Scientist: The target is a four helix bundle protein from Bacteroidota: MTSNQKAQILEDRLIAFAIRIIKVADNLPKTFSGQHFSKQIVRSGSAPALLYGEARGAQSDKDFRHKSSIALKELRETYINLKIILGAKYLSDHRLKDLIVENNELISIFVATVRSLDKKLNAGRGLADRRA

The starting minibinder is: NDDDDPTPEARLRRFLRFKRDLKHFIRFLKKFWQEEEDGGKKERARDKYERWKKFGNRIIARFYRELINN

Modelled complex:
């Protein structure tokens, strides 16, 4: 599988994640706190797909690392909120538990992505610094 | 089932369903952000919607190219 094909698969996976997030948001209670979590996860849970889609058009590894790090931050926020939703028993459906697992897997992918870009960018800097 | 059916008709149906679902999702996000908009803030509903439309159009175009090339 090519790197472009892997990137397309991840992009589609993030879109599917965002759609699942909206389904969770639609099923939260219409109370003050339920509406709070709905708004938070729709915003944070949909952003990674767009950020990654835009990162694929990035002109530099530094820009790609930046957008990927923001996507990771959004995924971590979404993850915490989904765990709170589960713990508060606003939803106790196995589909919410499966979504939390998927969220964590996406976090792991973006952690690895950011680490890989950091090594690539540091290797360039380290070579220049080691001139002496 | 339709998900595995390689016929041109089944592939076209899957594409049209995906296109419909993605457009519906983007319209849902537009409505969500419009309810939060308070008149002229920069990264607000319109800007987010236009970014999502551009992204969505690119994804739809990719799927269409895959449909035609198979």
């Amino acid at each position: 599988m090519t790197s472009n094909q892997k990137a397309q698969i991840l992009e589609d996976r993030l879109i599917a994640f965002a759609i699942r997030i909206i389904k969770v948001a639609d099923n939260l209670p219409k109370t003050f706190s339920g509406q709070h979590f709905s708004k938070q996860i729709v915003r944070s849970g949909s952003a990674p797909a767009l950020l990654y889609g835009e990162a694929r058009g990035a002109q530099s590894d530094k820009d790609f690392r930046h957008k990927s790090s923001i996507a990771l931050k959004e995924l971590r926020e979404t993850y915490i909120n989904l765990k709170i939703i589960l713990g508060a028993k606003y939803l106790s459906d196995h589909r919410l538990k499966d979504l939390i697992v998927e969220n964590n897997e996406l976090i792991s992918i973006f952690v690895a992505t950011v680490r890989s870009l950091d090594k690539k960018l540091n290797a360039g800097r380290g070579l220049a610094d080691r001139r002496a | 089932n339709d998900d595995d059916d390689p016929t041109p008709e089944a592939r076209l149906r899957r594409f049209l369903r995906f296109k419909r679902d993605l457009k519906h999702f983007i319209r849902f996000l537009k409505k969500f952000w419009q309810e939060e908009e308070d008149g002229g803030k920069k990264e607000r509903a319109r800007d987010k919607y236009e970014r999502w439309k551009k992204f969505g159009n690119r994804i739809i175009a990719r799927f269409y190219r895959e449909l035609i090339n198979n």

Every structure and effect discussed here is computed rather than measured.

Is the binder's Phe28Gly variant a weaker or stronger partner for the target?

Colleague: Weaker, the prediction suggests. Phe28, in the binder's first helix, rests against target Ile22, and with glycine there is no reliable bound arrangement. Glycine removes the side chain and tends to loosen helices, and either could matter. The starting design remains our baseline.

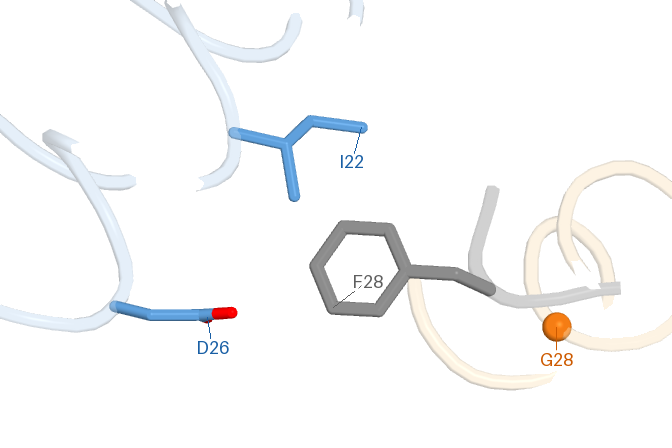
Phe28Gly laid onto the earlier pose near target Ile22 and Asp26, with the old side chain gray, the new residue orange and target residues blue. Only one of the repeated predictions is pictured each time, with dashes for its possible hydrogen bonds; the text goes by what most predictions agree on, which may be fewer bonds.

Scientist: Relative to the baseline, would Arg51Leu be expected to raise or lower binding?

Colleague: Lower it, most likely. Arg51, in the binder's second helix, lies against target Leu50 and forms a salt bridge with target Glu54. Leucine is hydrophobic but cannot pair with a charge, which may be why the variant cannot be placed with confidence. Arginine stays.

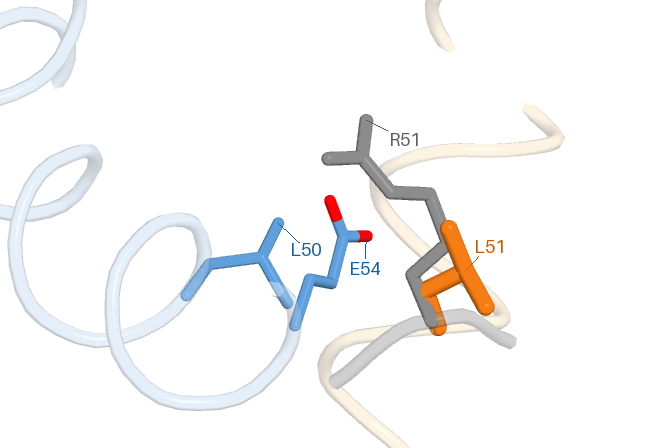
Arg51Leu beside target Leu50 and Glu54.

Scientist: Help me understand how Lys48Phe affects recognition of the target.

Colleague: Predicted recognition improves greatly. Lys48, in the binder's second helix, has no lasting contact, whereas phenylalanine settles against target Ala47 and Leu50. Covering that nonpolar patch is a plausible source of the gain.

The binder's first helix adjusts too: its Phe18 reaches target Ile15, and its Asp21 meets target Ile19 and pairs with target Lys23. Meanwhile binder Phe25 leaves target Ala18 and Ile19, and binder Leu29 leaves target Ser46. This variant becomes the baseline.

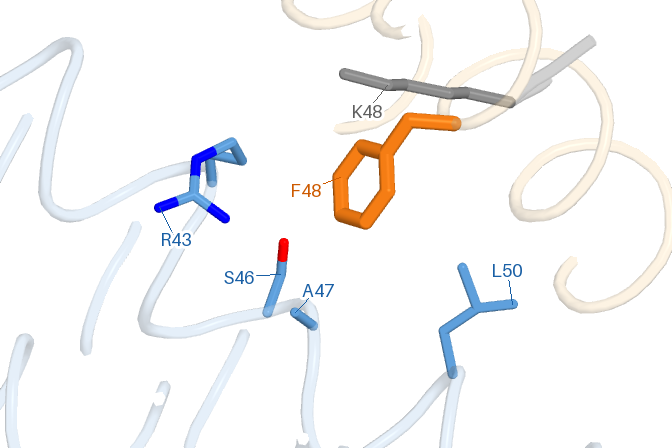
Lys48Phe with target Arg43, Ser46, Ala47 and Leu50.

Scientist: Should I expect Arg51His + Trp52Met to leave binding intact, or change it?

Colleague: Expect a change, much for the worse. In the binder's second helix, position 51 gives up target Leu50 and the Glu54 salt bridge, and only grazes target Glu11. Binder Trp52 covers target Ser46, Ala49 and Leu50, but methionine meets target Ile15 instead, and the whole binder shifts. The original pair probably helps fix its position, though this step cannot separate their contributions. Neither substitution is kept.

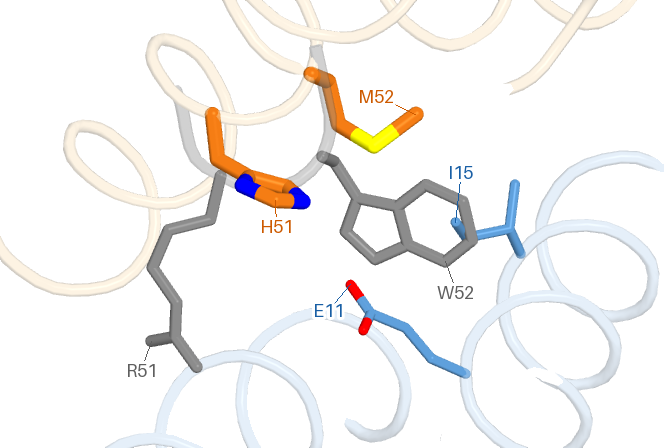
Arg51His + Trp52Met near target Glu11 and Ile15, with the old binder laid onto the new pose.

Scientist: Does His24Asn reduce how well the binder holds onto the target?

Colleague: No, the modelled hold is about the same. His24, in the binder's first helix, only brushes target Ile22 and Asp26, and asparagine finds no consistent partner. Binder Asp21 also slips off target Ile19. These contacts seem to contribute little here, and the baseline keeps histidine.

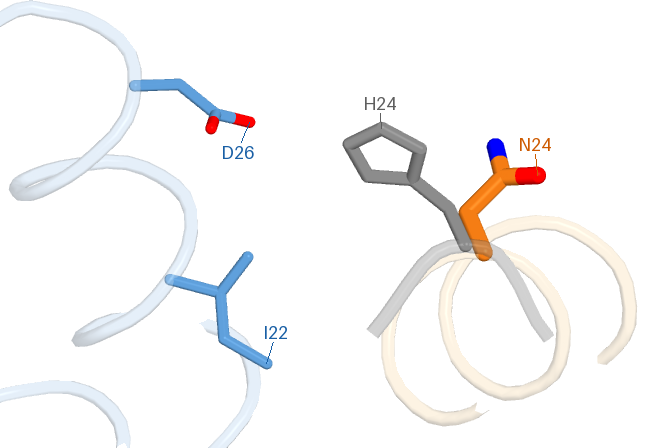
His24Asn near target Ile22 and Asp26.

Scientist: Would you expect Phe55Pro to help the binder engage the target?

Colleague: No, it is predicted to hinder engagement severely. From the binder's second helix, Phe55 spans target Glu11, Ile15, Ala49, Leu50 and Gly53. The proline variant has no dependable placement. Proline removes the broad aromatic surface and lacks the backbone hydrogen bond donor a helix needs, so both packing and fold may suffer. Phenylalanine stays.

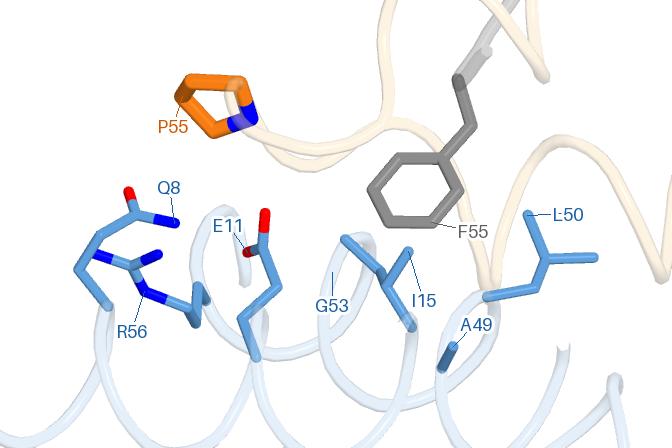
Phe55Pro laid onto the earlier pose, among target residues including Glu11, Ile15, Ala49, Leu50 and Gly53.

Scientist: Is the Phe25Tyr variant a weaker or stronger partner?

Colleague: Much weaker, by prediction. Phe25, in the binder's first helix, contacts target Ile22 and Ser46. Tyrosine keeps both, adds target Val42 and makes a hydrogen bond to that serine. My inference is that fitting a polar hydroxyl into this largely nonpolar space costs more than the bond repays. The baseline is unchanged.

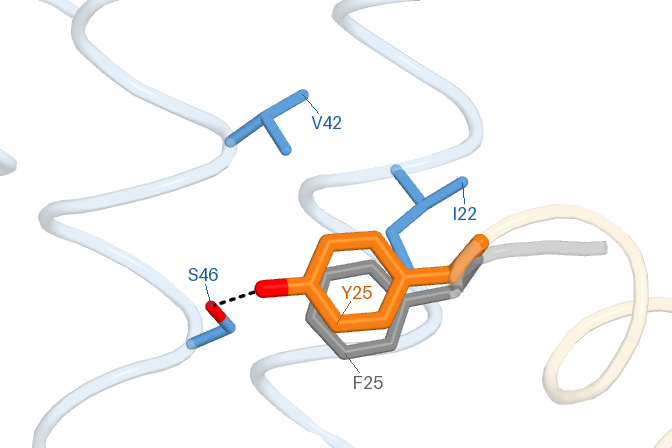
Phe25Tyr with target Ile22, Val42 and Ser46.

Scientist: Would Leu22Ile + Phe28Val be expected to raise or lower binding relative to the baseline?

Colleague: Raise it, most likely. Both sit in the binder's first helix. At binder position 22, leucine only skims target Ile19, while isoleucine nestles against it. Binder position 28 trades a faint contact with target Asp26 for an equally faint one with target Val42. Elsewhere, binder Trp52 gains a hydrogen bond to the backbone of target Ser46. The helices may be seated better, but neither substitution can take the credit alone. Both enter the baseline.

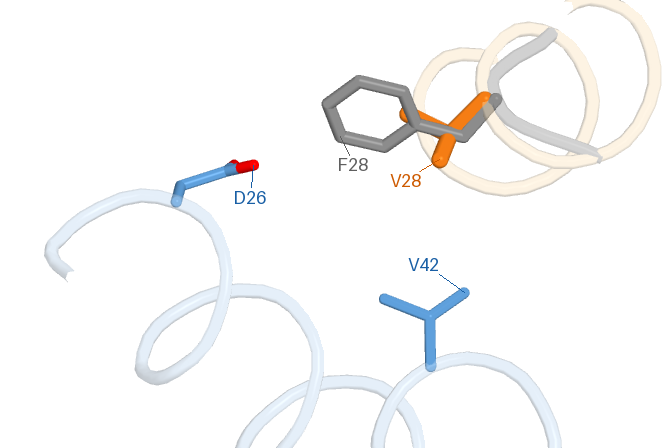
Phe28Val near target Asp26 and Val42.

Scientist: What does Val28Leu do to recognition?

Colleague: Predicted recognition looks essentially the same. The binder's valine only just reaches target Val42, and leucine makes no persistent contact. There seems to be little packing at stake between these two nonpolar side chains, and valine is retained.

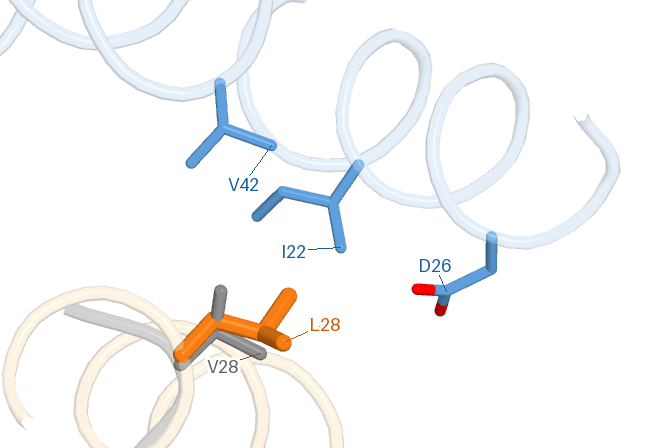
Val28Leu with target Ile22, Asp26 and Val42.

Scientist: Should I expect Phe32Asn to change binding, or leave it intact?

Colleague: Expect it to stay intact. Phe32, late in the binder's first helix, leans on target Lys39 and Val42, which asparagine hardly reaches. Glu36 in the binder's loop also loses its salt bridge to target Lys39. Binder Val28 closes onto target Val42, which might compensate, or this edge may simply matter little. The baseline keeps phenylalanine.

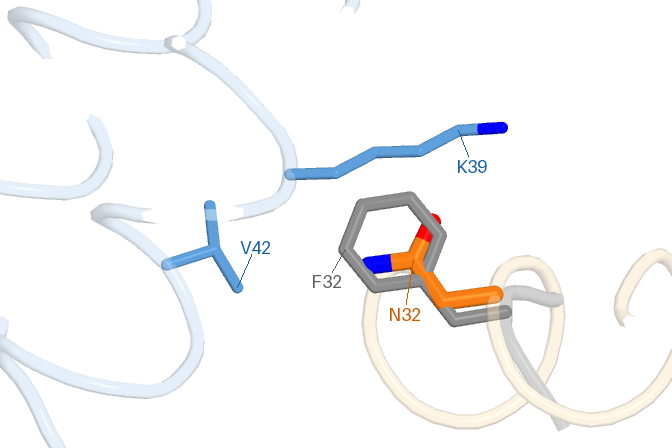
Phe32Asn beside target Lys39 and Val42.

Scientist: Does Phe25Trp loosen the binder's hold?

Colleague: Yes, the computed hold is reduced. Binder Phe25 now touches target Ile22, Val42 and Ser46, and tryptophan adds target Ala18. However, binder Trp52 loses target Ala49, and binder Phe55 loses target Gly53. The larger ring may wedge the second helix away from its partners. It is not carried forward.

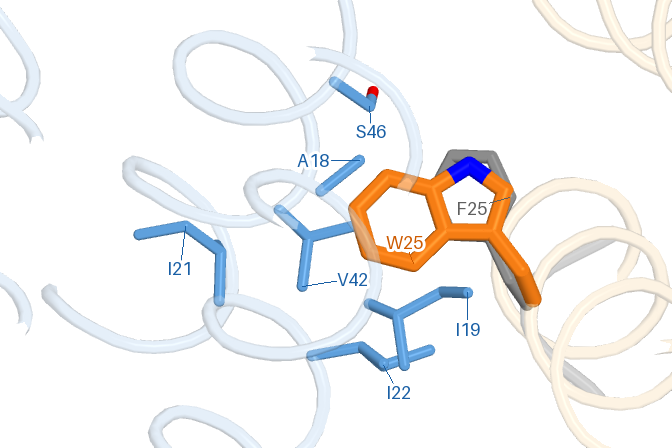
Phe25Trp among target residues including Ala18, Ile22, Val42 and Ser46.

Scientist: Would you expect Phe25Leu to help engagement?

Colleague: Yes, it is predicted to help. Leucine keeps the contact with target Ser46 while giving up target Ile22 and Val42, so the contacts alone do not explain the gain. Given the tyrosine and tryptophan results, I infer a tight space that suits a smaller nonpolar side chain. Leucine joins the baseline.

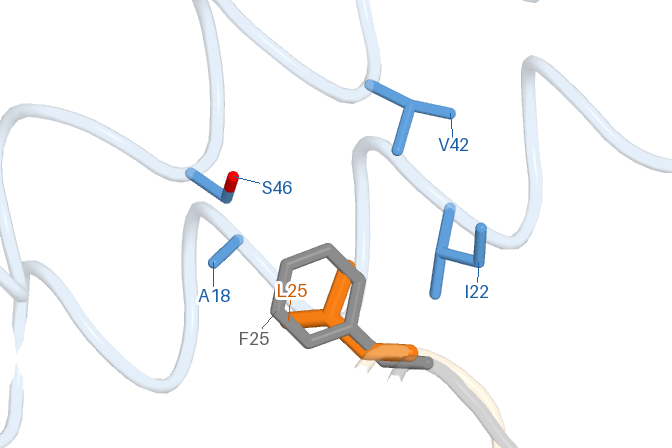
Phe25Leu with target Ala18, Ile22, Val42 and Ser46.

Scientist: Does Leu29Tyr + Phe63Arg make a weaker or stronger partner?

Colleague: Weaker, it appears from the prediction. In the binder's first helix, Leu29 scarcely meets target Val42, whereas tyrosine lies along target Arg43 and hydrogen bonds to its backbone and to target Ser46. In the second helix, binder position 63 exchanges packing against target Asp12 for a salt bridge to it.

Binder Leu25 gains target Ile22, but binder Val28 loses it, binder Phe48 loses target Arg43, and the bridge from binder Glu36 to target Lys39 breaks. The new polar bonds may not repay that disruption, though this step isolates neither substitution. Both are dropped.

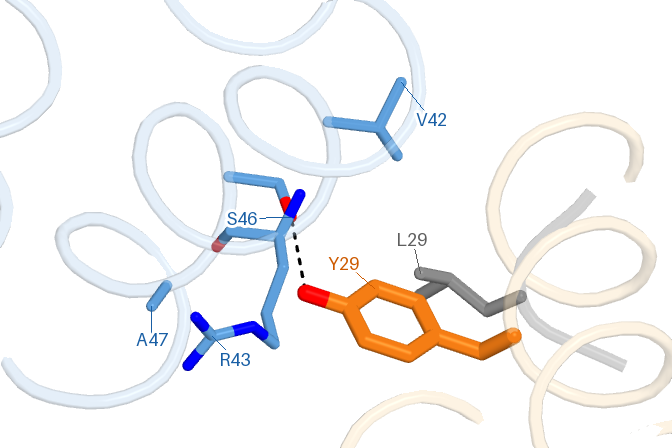
Leu29Tyr with target Val42, Arg43, Ser46 and Ala47.

Scientist: Against the baseline, would the binder substitution Ile22Trp be expected to raise or lower binding?

Colleague: Lower it sharply, most likely. The binder's isoleucine fits against target Ile19, while tryptophan finds no stable contact. Binder Asp21 loses its salt bridge to target Lys23, and binder Phe63 leaves target Asp12. New packing of binder Leu25 on target Ile22 and binder Val28 on target Val42 does not make up for it. The ring is probably too bulky here, and isoleucine stays.

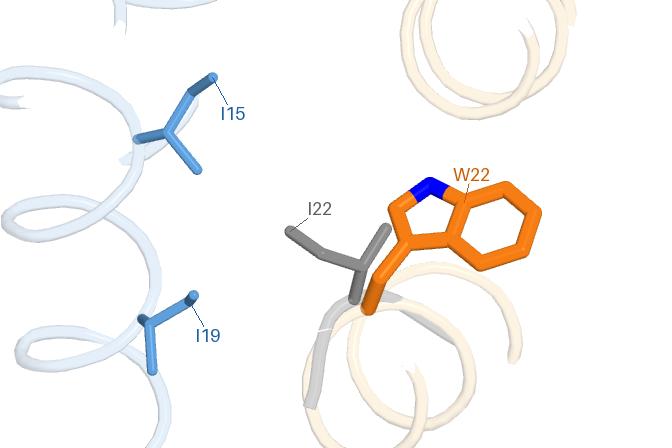
Binder Ile22Trp near target Ile15 and Ile19.

Scientist: How does Phe63Ala affect recognition?

Colleague: Modelled recognition is essentially unchanged. Alanine loses the ring's contact with target Asp12, while neighbouring binder Arg62 gains a hydrogen bond to target Gln8. A nonpolar ring against a charged carboxylate plausibly offers little to begin with. The baseline stays as it is.

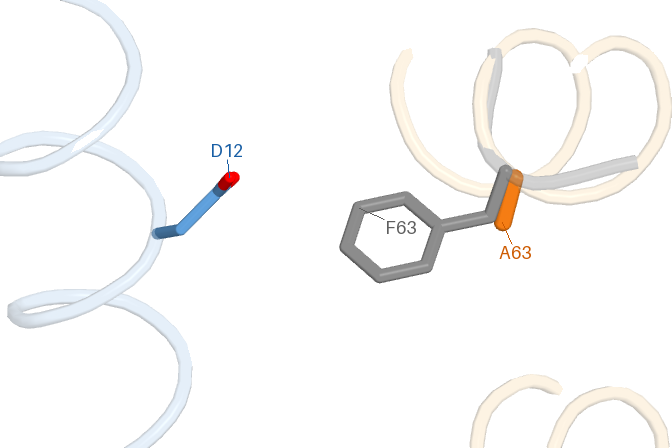
Phe63Ala beside target Asp12.

Scientist: And should Phe63His leave binding intact, or change it?

Colleague: Leave it intact, according to the prediction. Histidine makes only glancing contact with target Asp12, where phenylalanine sits more closely. Together with alanine, this suggests a tolerant position. Phenylalanine is retained.

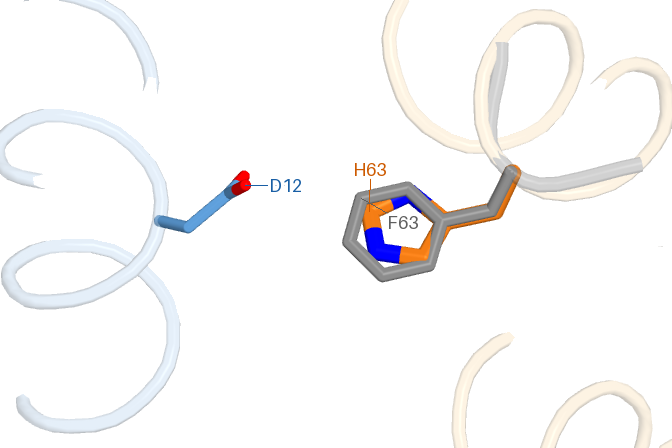
Phe63His beside target Asp12.

Scientist: Does Leu25Tyr + Trp52Tyr reduce the binder's hold?

Colleague: Yes, the predicted hold is greatly reduced. Where binder Leu25 contacts just target Ser46, tyrosine also presses on target Ala18, Ile22 and Val42, and hydrogen bonds to the target backbone at Val42 and Ser46. At binder position 52, tyrosine still meets target Ser46 and Leu50 but loses tryptophan's hydrogen bond to the serine backbone. The result echoes Phe25Tyr, although either substitution could contribute. Neither is kept.

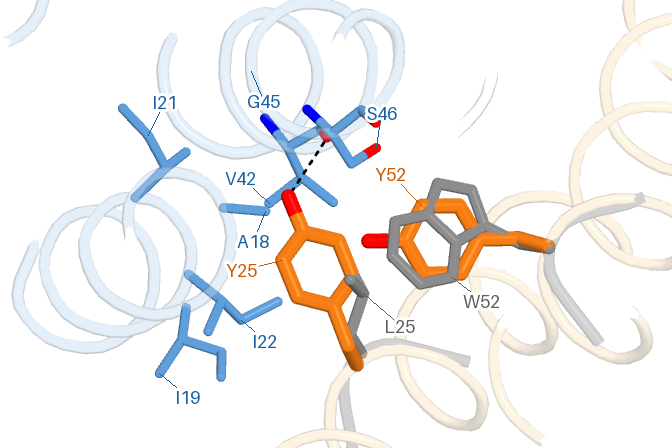
Leu25Tyr + Trp52Tyr among target residues including Ala18, Ile22, Val42 and Ser46.

Scientist: Which design ranks best overall?

Colleague: The one carrying Leu22Ile + Phe25Leu + Phe28Val + Lys48Phe. Its predicted binding is far better than the starting design's, and its interface is confidently modelled.

Its sequence is: NDDDDPTPEARLRRFLRFKRDIKHLIRVLKKFWQEEEDGGKKERARDFYERWKKFGNRIIARFYRELINN

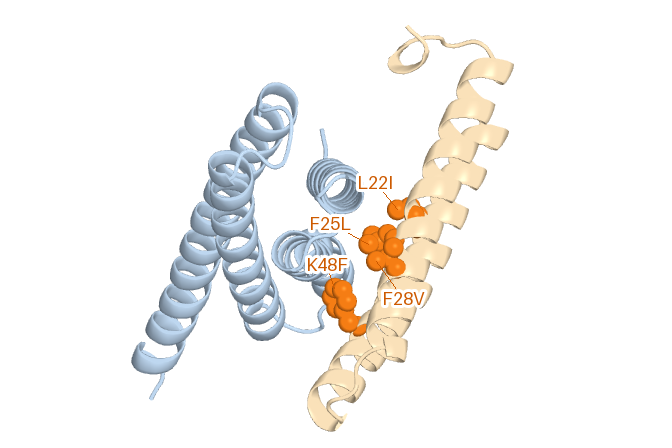
The whole final complex, with the target pale blue, the binder pale orange and side chains that differ from the start as orange spheres.

Scientist: What does this target want from a binder?

Colleague: The predictions favor a second helix that surrounds target Leu50 with binder Phe48, Arg51, Trp52 and Phe55. The rings cover nonpolar surface, the arginine pairs with target Glu54, and the tryptophan bonds to the backbone of target Ser46. Evidence for tryptophan is less direct, since it never changes alone.

On the binder's first helix, they favor moderately sized nonpolar side chains: Leu25 against target Ser46, and Ile22 against target Ile19, the latter supported in combination with binder Val28. Salt bridges border this core, including binder Asp21 with target Lys23 and binder Arg62 with target Glu11 and Asp12, though neither binder residue is varied. Binder positions 24, 32 and 63 tolerate the single substitutions tried.

The predictions disfavor glycine at binder position 28, proline at 55, loss of arginine at 51, tryptophan at 22, and tyrosine or tryptophan at 25. They favor side chains that fit the available space over those that merely add contacts or hydrogen bonds.